Q: The target is a bacterial phosphohistidine phosphatase: MDSYLILLRHAETQIGFRDHDRKLTKKGKSEGKKVAELLVNKYQNLRAISSTSKRTMQTSKFITDLLPGLKIDYLKELYLASSREMLDIIYEYSTYNKNIVCIGHNPGIHHLSLSLIKKSQIPQDLEIIKNKFPTSAMAVIKISENNWKNIYSNNNKLIEFIT

The starting binder is a nanobody: QVQLQESGGGLEQPGGSLRLSCATSGVTISDYFMGWYRQAPGKQRELVATFFNADSTDYADFVEGRFTISRDNAKNTVYLQMNGLRPEDTAVYYCHALPVDFGNLGGDEYWGQGTQVTVSS

A model of the two together, with the target as the first chain:
């Protein structure tokens, strides 16, 4: 059974004075619902972790609206985390036969996706992700040999990049 | 072994310019996502600018086109040209190196000690 790491950047967010508290735009809510539907329809056995910011909590709620039994671990340490901090947390939450969804922020989530992948199932997706990781985008990464210890290697495969 | 040394900070007036430099040793900067972050008193460290491939960069929204990140691979040095400085840009600016390939480079990220930029109000 394949082990997937799913990196989801929060949806489009309003301008505001307190960054942690900025809310999604109307467009962000629409795009967030769409990517949550794609995620839930295509990937099973999820474990979800998220930053504590309002925008990541709002984005992750579209997932739990579709999977009410899914518990999301909200972690302060994921708020604006670097890719290395994010990777360490992902590994800490990894479990055999579970796919991990991480809802987070740029540049950490973009850098992480680039550091983990060597090849892509869909060549066009590799070119897109090398240049941008927009809001509501989702990268699905297959973990090498289905072993979460391998997450620290640049030997994982990009299965798809949904923008 | 790995050292990131920032320089070029200082006191400036609003609308002024500064050029920050990050001299590196112990790394080849083309093997890293090089970037600049800043931290003002009482705030979290935040992105200013970063590379995410050889010619592509990302900037925080507050930069508003005023700052430019660049690098000279032959000198193993990264720069931040800061124009149109505002009092809100007052912070310690940090150089950051994150390996593009965790498997080959050990996954460690590196930070400089920082250089103070102060813009008078």
């Amino acid at each position: 059974m394949d082990s997937y790491l799913i990196l989801l950047r929060h949806a489009e967010t309003q301008i505001g004075f307190r960054d942690h508290d900025r809310k999604l735009t109307k467009k962000g809510k629409s795009e967030g619902k769409k990517v949550a539907e794609l995620l839930v329809n295509k990937y099973q056995n999820l474990r979800a972790i998220s930053s504590t910011s309002k925008r990541t909590m709002q984005t992750s709620k579209f997932i739990t609206d579709l999977l009410p039994g899914l518990k999301i671990d909200y972690l302060k340490e994921l708020y604006l985390a670097s890719s290395r901090e994010m990777l360490d947390i992902i590994y800490e939450y990894s479990t055999y036969n579970k796919n991990i969804v991480c809802i987070g922020h740029n540049p950490g989530i973009h850098h992480l996706s680039l550091s983990l992948i060597k090849k892509s199932q869909i060549p066009q997706d590799l070119e897109i992700i090398k240049n941008k990781f927009p809001t509501s985008a989702m990268a699905v990464i297959k973990i090498s040999e289905n072993n979460w210890k391998n997450i620290y290697s640049n030997n994982n495969k990009l299965i798809e990049f949904i923008t | 072994q790995v050292q990131l040394q920032e320089s070029g900070g200082g006191l400036e007036q609003p609308g002024g310019s500064l050029r920050l430099s990050c001299a590196t040793s112990g790394v080849t900067i083309s093997d890293y996502f090089m970037g600049w972050y800043r931290q003002a008193p009482g705030k979290q460290r935040e992105l200013v600018a970063t590379f995410f491939n050889a010619d592509s960069t990302d900037y925080a929204d507050f930069v508003e086109g005023r700052f430019t990140i660049s690098r000279d691979n032959a000198k193993n040095t990264v720069y931040l040209q800061m124009n149109g400085l505002r009092p809100e840009d007052t912070a310690v600016y940090y150089c950051h190196a994150l390996p593009v390939d965790f498997g080959n480079l050990g996954g460690d990220e590196y930070w400089g000690q920082g250089t103070q930029v102060t813009v008078s109000s």

How does it sit on the target?

A: Every structure and effect on binding here is computed, a model's judgement of the interface rather than a measurement. Numbering is sequential along each chain.

The binder's F33, T50, F51 and L98 gather around the target's helical H111. In CDR2, F52 rests against target H110 and N131, and N53 hydrogen-bonds to the backbone of K130. CDR3 lays F102 on target L87, S115 and L116, while G107, D108 and E109 meet R84. Framework residues Q44 and L47 touch target Y79 and P107.

Q: What happens with G103H and G107D in the binder's CDR3?

A: This mutant is less likely to bind, by the model. G103 only grazed target Y152, S153 and N154, while G107 made a backbone hydrogen bond to R84. The mutant cannot be placed reliably. Replacing glycines may restrict the loop's shape, but the two effects cannot be separated.

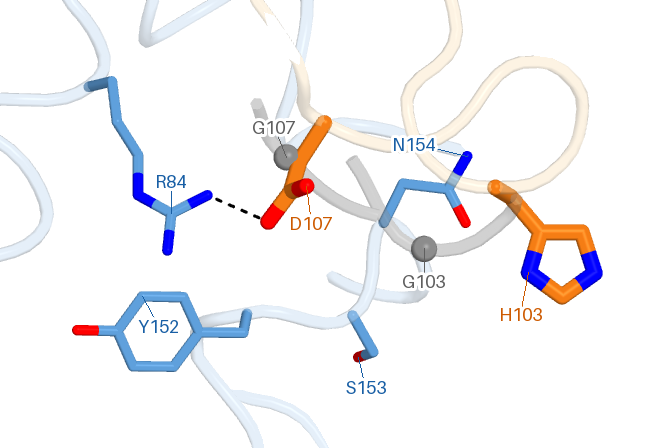
G103H and G107D near target R84, Y152, S153 and N154, with old side chains gray, new ones orange and target residues blue. Each close-up shows one of several predicted models, with close polar atoms joined by dashes; a bond that most other predictions lack is treated as absent in the text.

Q: And D101G with G107S, in the same loop?

A: Predicted affinity is far lower. D101 only brushed target S115, G107 bonded to R84, and again no dependable pose emerges. Both double mutants replace G107, which suggests that glycine matters there, though neither isolates it.

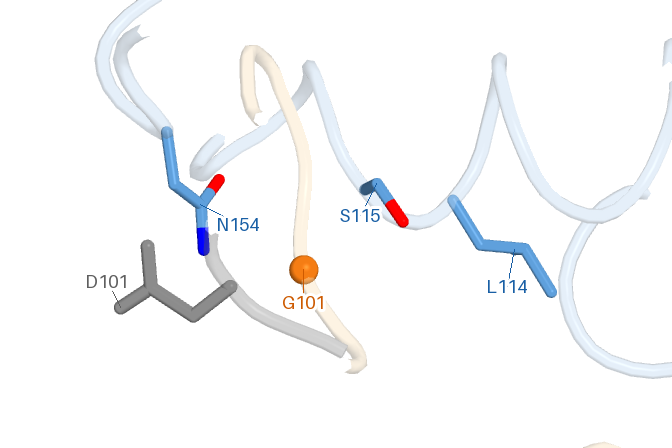
D101G, laid onto the earlier design's pose, near target L114, S115 and N154.

Q: What does F33N do in CDR1?

A: The modelled interface deteriorates sharply. F33 lay against target H111 and L114, and with asparagine the binder's placement is uncertain. A small polar amide probably cannot cover that ring and leucine as phenylalanine does.

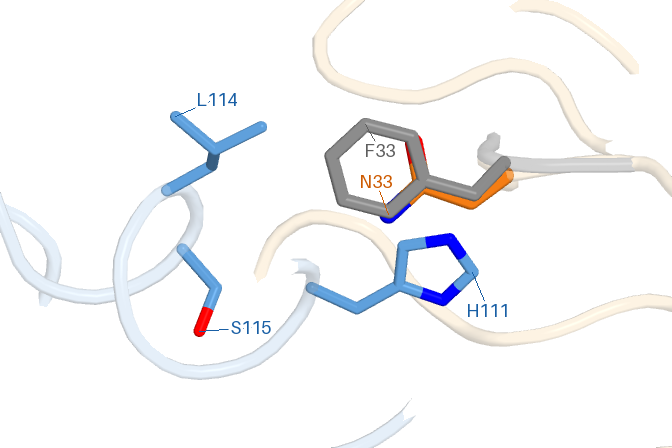
F33N beside target H111, L114 and S115.

Q: How about F33R?

A: It is predicted to impair binding severely, and also yields no trustworthy pose. Arginine has length, but it puts a charge where a flat, nonpolar ring met H111 and L114, so size alone seems insufficient.

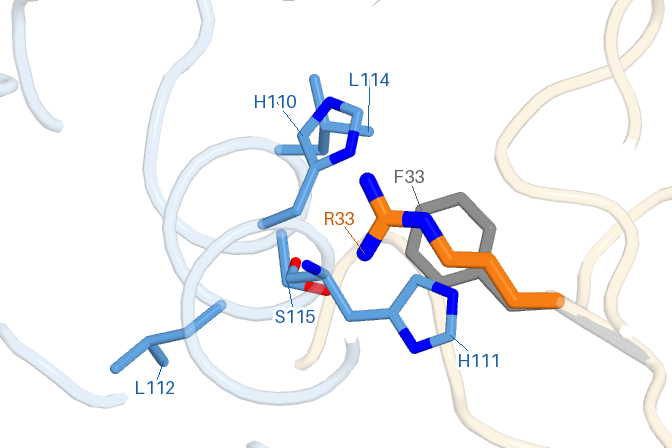
F33R, laid onto the earlier design's pose, near target H110, H111, L114 and S115.

Q: What comes of F102V in CDR3?

A: The mutant is inferior by the score. F102 nestled against target L87, S115 and L116, whereas the valine mutant has no well-defined position. Valine is hydrophobic too, but likely too short to fill that patch.

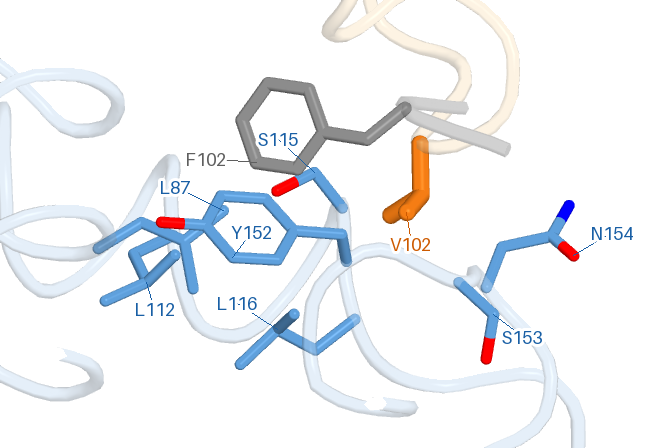
F102V with target residues including L87, L112, S115 and L116.

Q: How does F52R fare in CDR2?

A: The model finds it much less likely to bind. F52 leaned on target H110 and N131, and the arginine mutant cannot be positioned with confidence. A positive charge may be unwelcome near target K130 and K132.

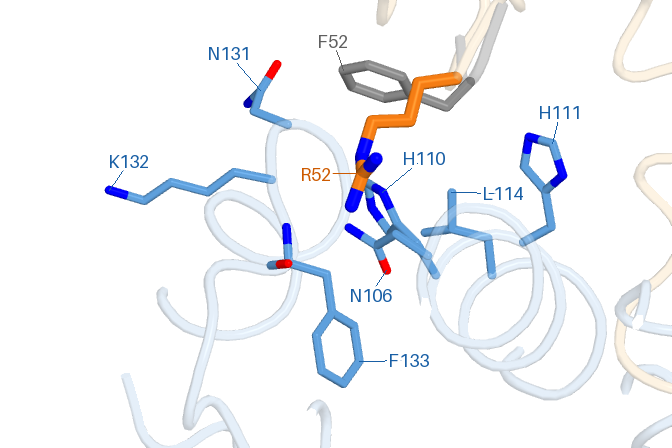
F52R, laid onto the earlier design's pose, near target H110, H111, N131 and K132.

Q: What about L98E in CDR3?

A: The modelled interface improves, and this becomes the working design. Leucine simply lay against target H111. Glutamate hydrogen-bonds to H111 and to the backbone of S83, and touches S82. Its carboxylate plausibly suits these polar groups, which leucine cannot bond with.

Elsewhere, binder D101 gains a hydrogen bond to target N154, and F102 picks up contacts with S83 and R84. The salt bridge from binder D108 to R84 is lost.

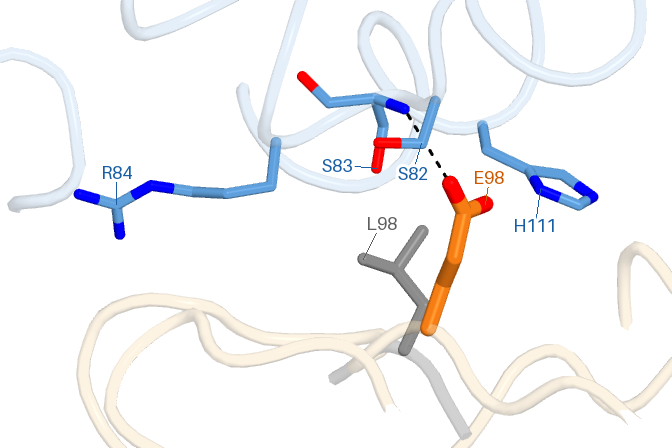
L98E among target S82, S83, R84 and H111.

Q: What does E98R do to that design?

A: Predicted affinity falls steeply. Glutamate's bonds to target S83 and H111 give way to an uncertain pose. Arginine is larger, donates hydrogen bonds instead of accepting them, and brings positive charge near target R84, any of which could be responsible.

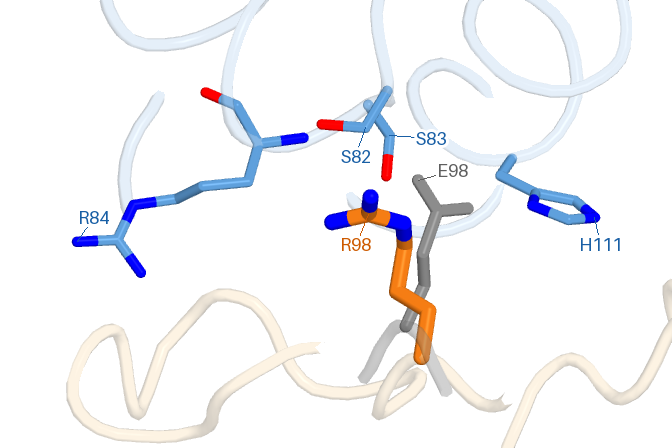
E98R among target S82, S83, R84 and H111.

Q: And F51Y in CDR2?

A: It is predicted to impair binding. F51 reached target H111 through its backbone, but tyrosine keeps no consistent contact. Binder F52 also leaves H110, N53 loses its bond to K130, and E109 no longer sits close to the like-charged E85. The added hydroxyl may act indirectly, by shifting CDR2.

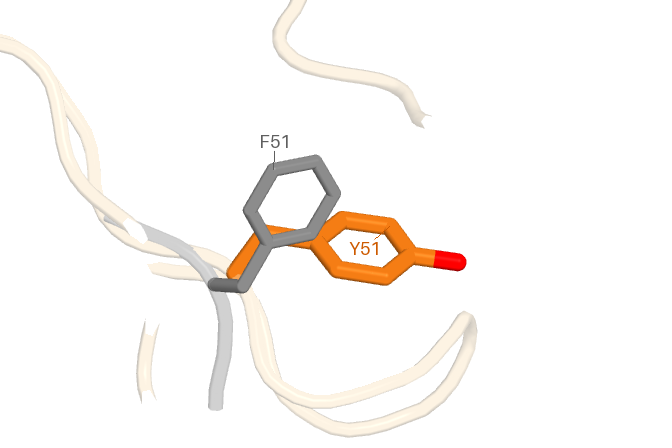
F51Y, with no target residue close enough to be drawn.

Q: What is the effect of F52I?

A: This mutant is superior by the score and takes over as the working design, keeping E98. Phenylalanine had been touching target H110, K130 and N131, while isoleucine touches only H110. The contacts do not explain the gain, though a more compact hydrophobic side chain may fit more easily.

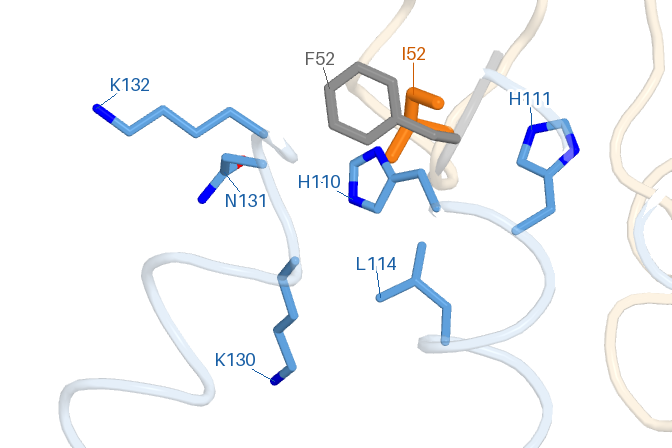
F52I near target H110, H111, K130 and N131.

Q: What about G103S together with D108A in CDR3?

A: Predicted affinity is higher, and both mutations join the working design. G103 skimmed target Y152 and N154, and serine makes no lasting contact. D108, its salt bridge already gone, only grazed R84, as alanine does now. No new contact accounts for the result, and neither mutation can be credited alone.

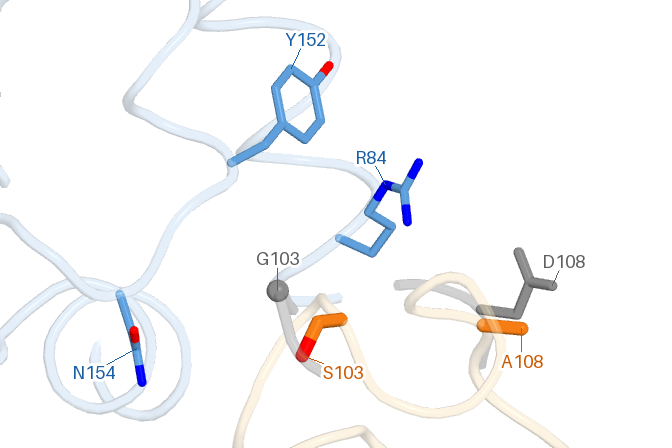
G103S and D108A near target R84, Y152 and N154.

Q: How does I52Y compare?

A: The modelled interface deteriorates. Tyrosine rests on target H110 just as isoleucine did, but binder T50 loses its hydrogen bond to H111. The bulkier ring may nudge its neighbours out of place, consistent with isoleucine also being preferred to phenylalanine.

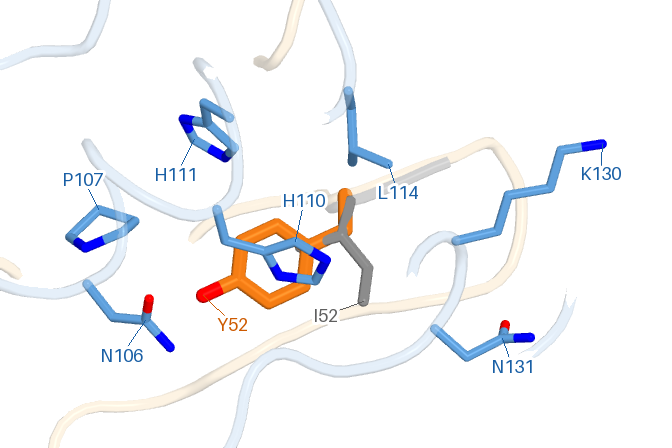
I52Y with target residues including H110, H111, K130 and N131.

Q: And D58S, also in CDR2?

A: By the model, this mutant is less likely to bind. Aspartate made only glancing contact with target N106, and serine makes none that persists. So small a change leaves the cause unclear.

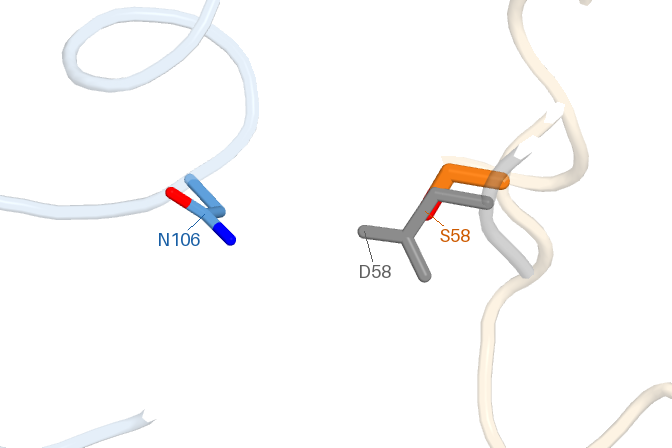
D58S beside target N106.

Q: What happens when F51L is paired with I52V?

A: The pair is inferior by the score. Valine still touches target H110, but leucine lacks the backbone bond F51 made to H111. Binder S56 gains a hydrogen bond to the backbone of N131 and rests against that residue. Meanwhile CDR3 loosens: E98 stops pressing on S83, G107 loses its bond to R84, and E109 its bond to S82.

The binder may have shifted as a whole. F51Y lost the same H111 bond, which casts suspicion on position 51, but valine could contribute.

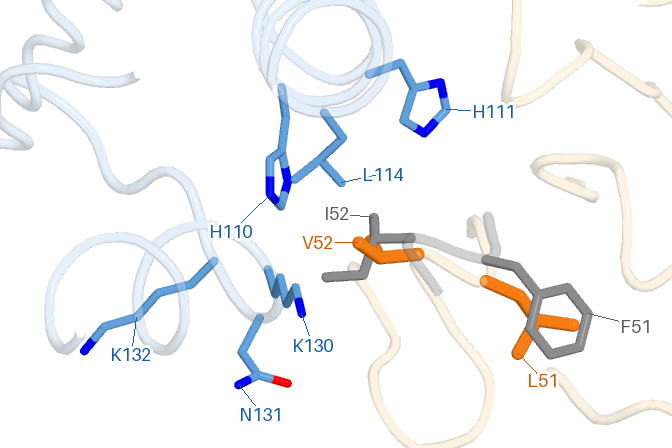
F51L and I52V near target H110, H111, L114 and N131.

Q: What does F102W do in CDR3?

A: It is predicted to impair binding greatly. In the working design, F102 sits against target S83, R84, L87, L112 and S115. Tryptophan keeps the first three and hydrogen-bonds to S115, but loses L112. Its larger ring probably cannot settle as deeply. With valine also disfavored, the site appears to suit phenylalanine's size.

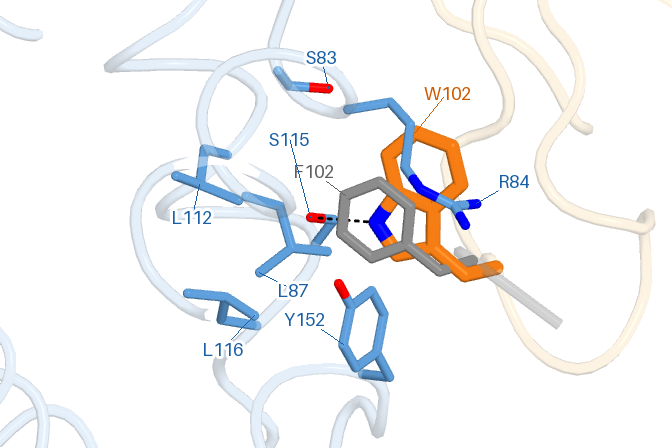
F102W with target residues including S83, R84, L87, L112 and S115.

Q: How about F33Y in CDR1?

A: Predicted affinity is lower. Phenylalanine covered both target H111 and L114, while tyrosine retains only H111. Like asparagine and arginine, it adds polarity, which the surface around L114 seems to tolerate poorly.

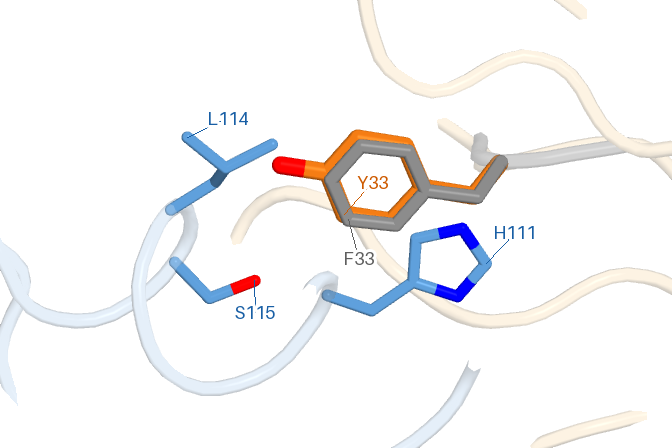
F33Y beside target H111, L114 and S115.

Q: And D101S with E109Y in CDR3?

A: The modelled interface deteriorates badly. D101 hydrogen-bonded to target N154, whereas serine merely brushes S115 and N154. E109 bonded to S82, despite lying near the like-charged E85. Tyrosine removes that repulsion, lies on R84 and E85 and bonds to E85, but gives up S82. Binder E98 also stops pressing on H111. The lost contacts may outweigh the new ones, though neither mutation can be singled out.

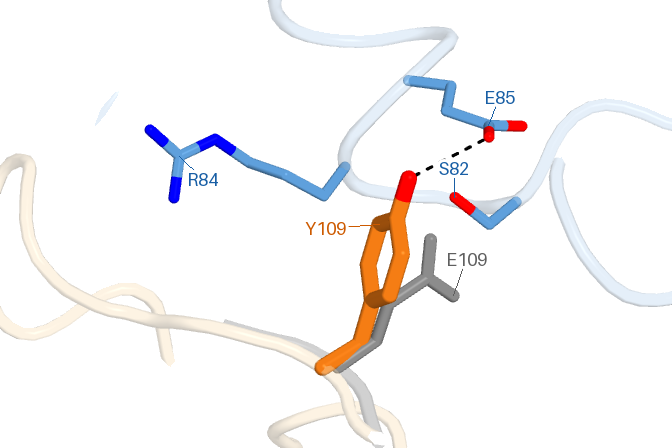
E109Y beside target S82, R84 and E85.

Q: Which design comes out best overall?

A: The one carrying F52I, L98E, G103S and D108A. It is far superior to the start by the score, and its interface is predicted with confidence.

Its sequence is: QVQLQESGGGLEQPGGSLRLSCATSGVTISDYFMGWYRQAPGKQRELVATFINADSTDYADFVEGRFTISRDNAKNTVYLQMNGLRPEDTAVYYCHAEPVDFSNLGGAEYWGQGTQVTVSS

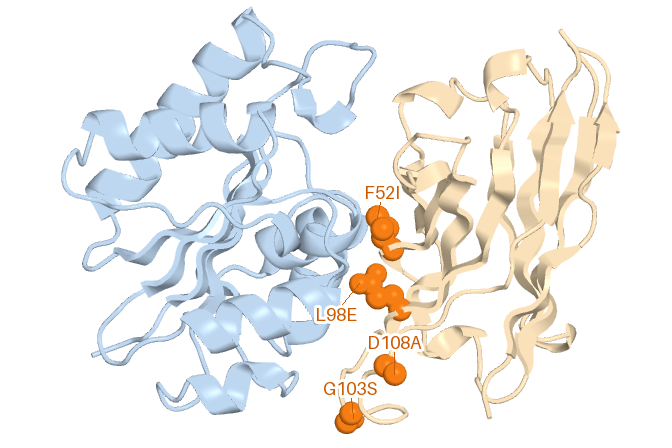
The whole final complex, with the target pale blue, the binder pale orange and side chains that differ from the start as orange spheres.

Q: What does this target want from a binder?

A: The predictions favor two phenylalanine anchors: binder F33 on target H111 and L114, and F102 on the patch around L87, L112 and S115. Between them, they favor glutamate at binder position 98, bonding to target S83 and H111. At position 52, isoleucine against target H110 is preferred to an aromatic ring.

Polar contacts surround these. Binder T50 and the F51 backbone bond to target H111, N53 and S56 to K130 and N131, and the V100 backbone to S115. The G106 and G107 backbones hold target R84, while D101 reaches N154 and E109 reaches S82. Changes at 101, 107 and 109 appear only in pairs, so the case for keeping each is weaker.

The predictions disfavor arginine at 33, 52 or 98, polar replacements at 33, valine or tryptophan at 102, and the changes tried at F51 and D58. An extra hydrogen bond is no guarantee of higher predicted affinity when it costs the fit of an anchor.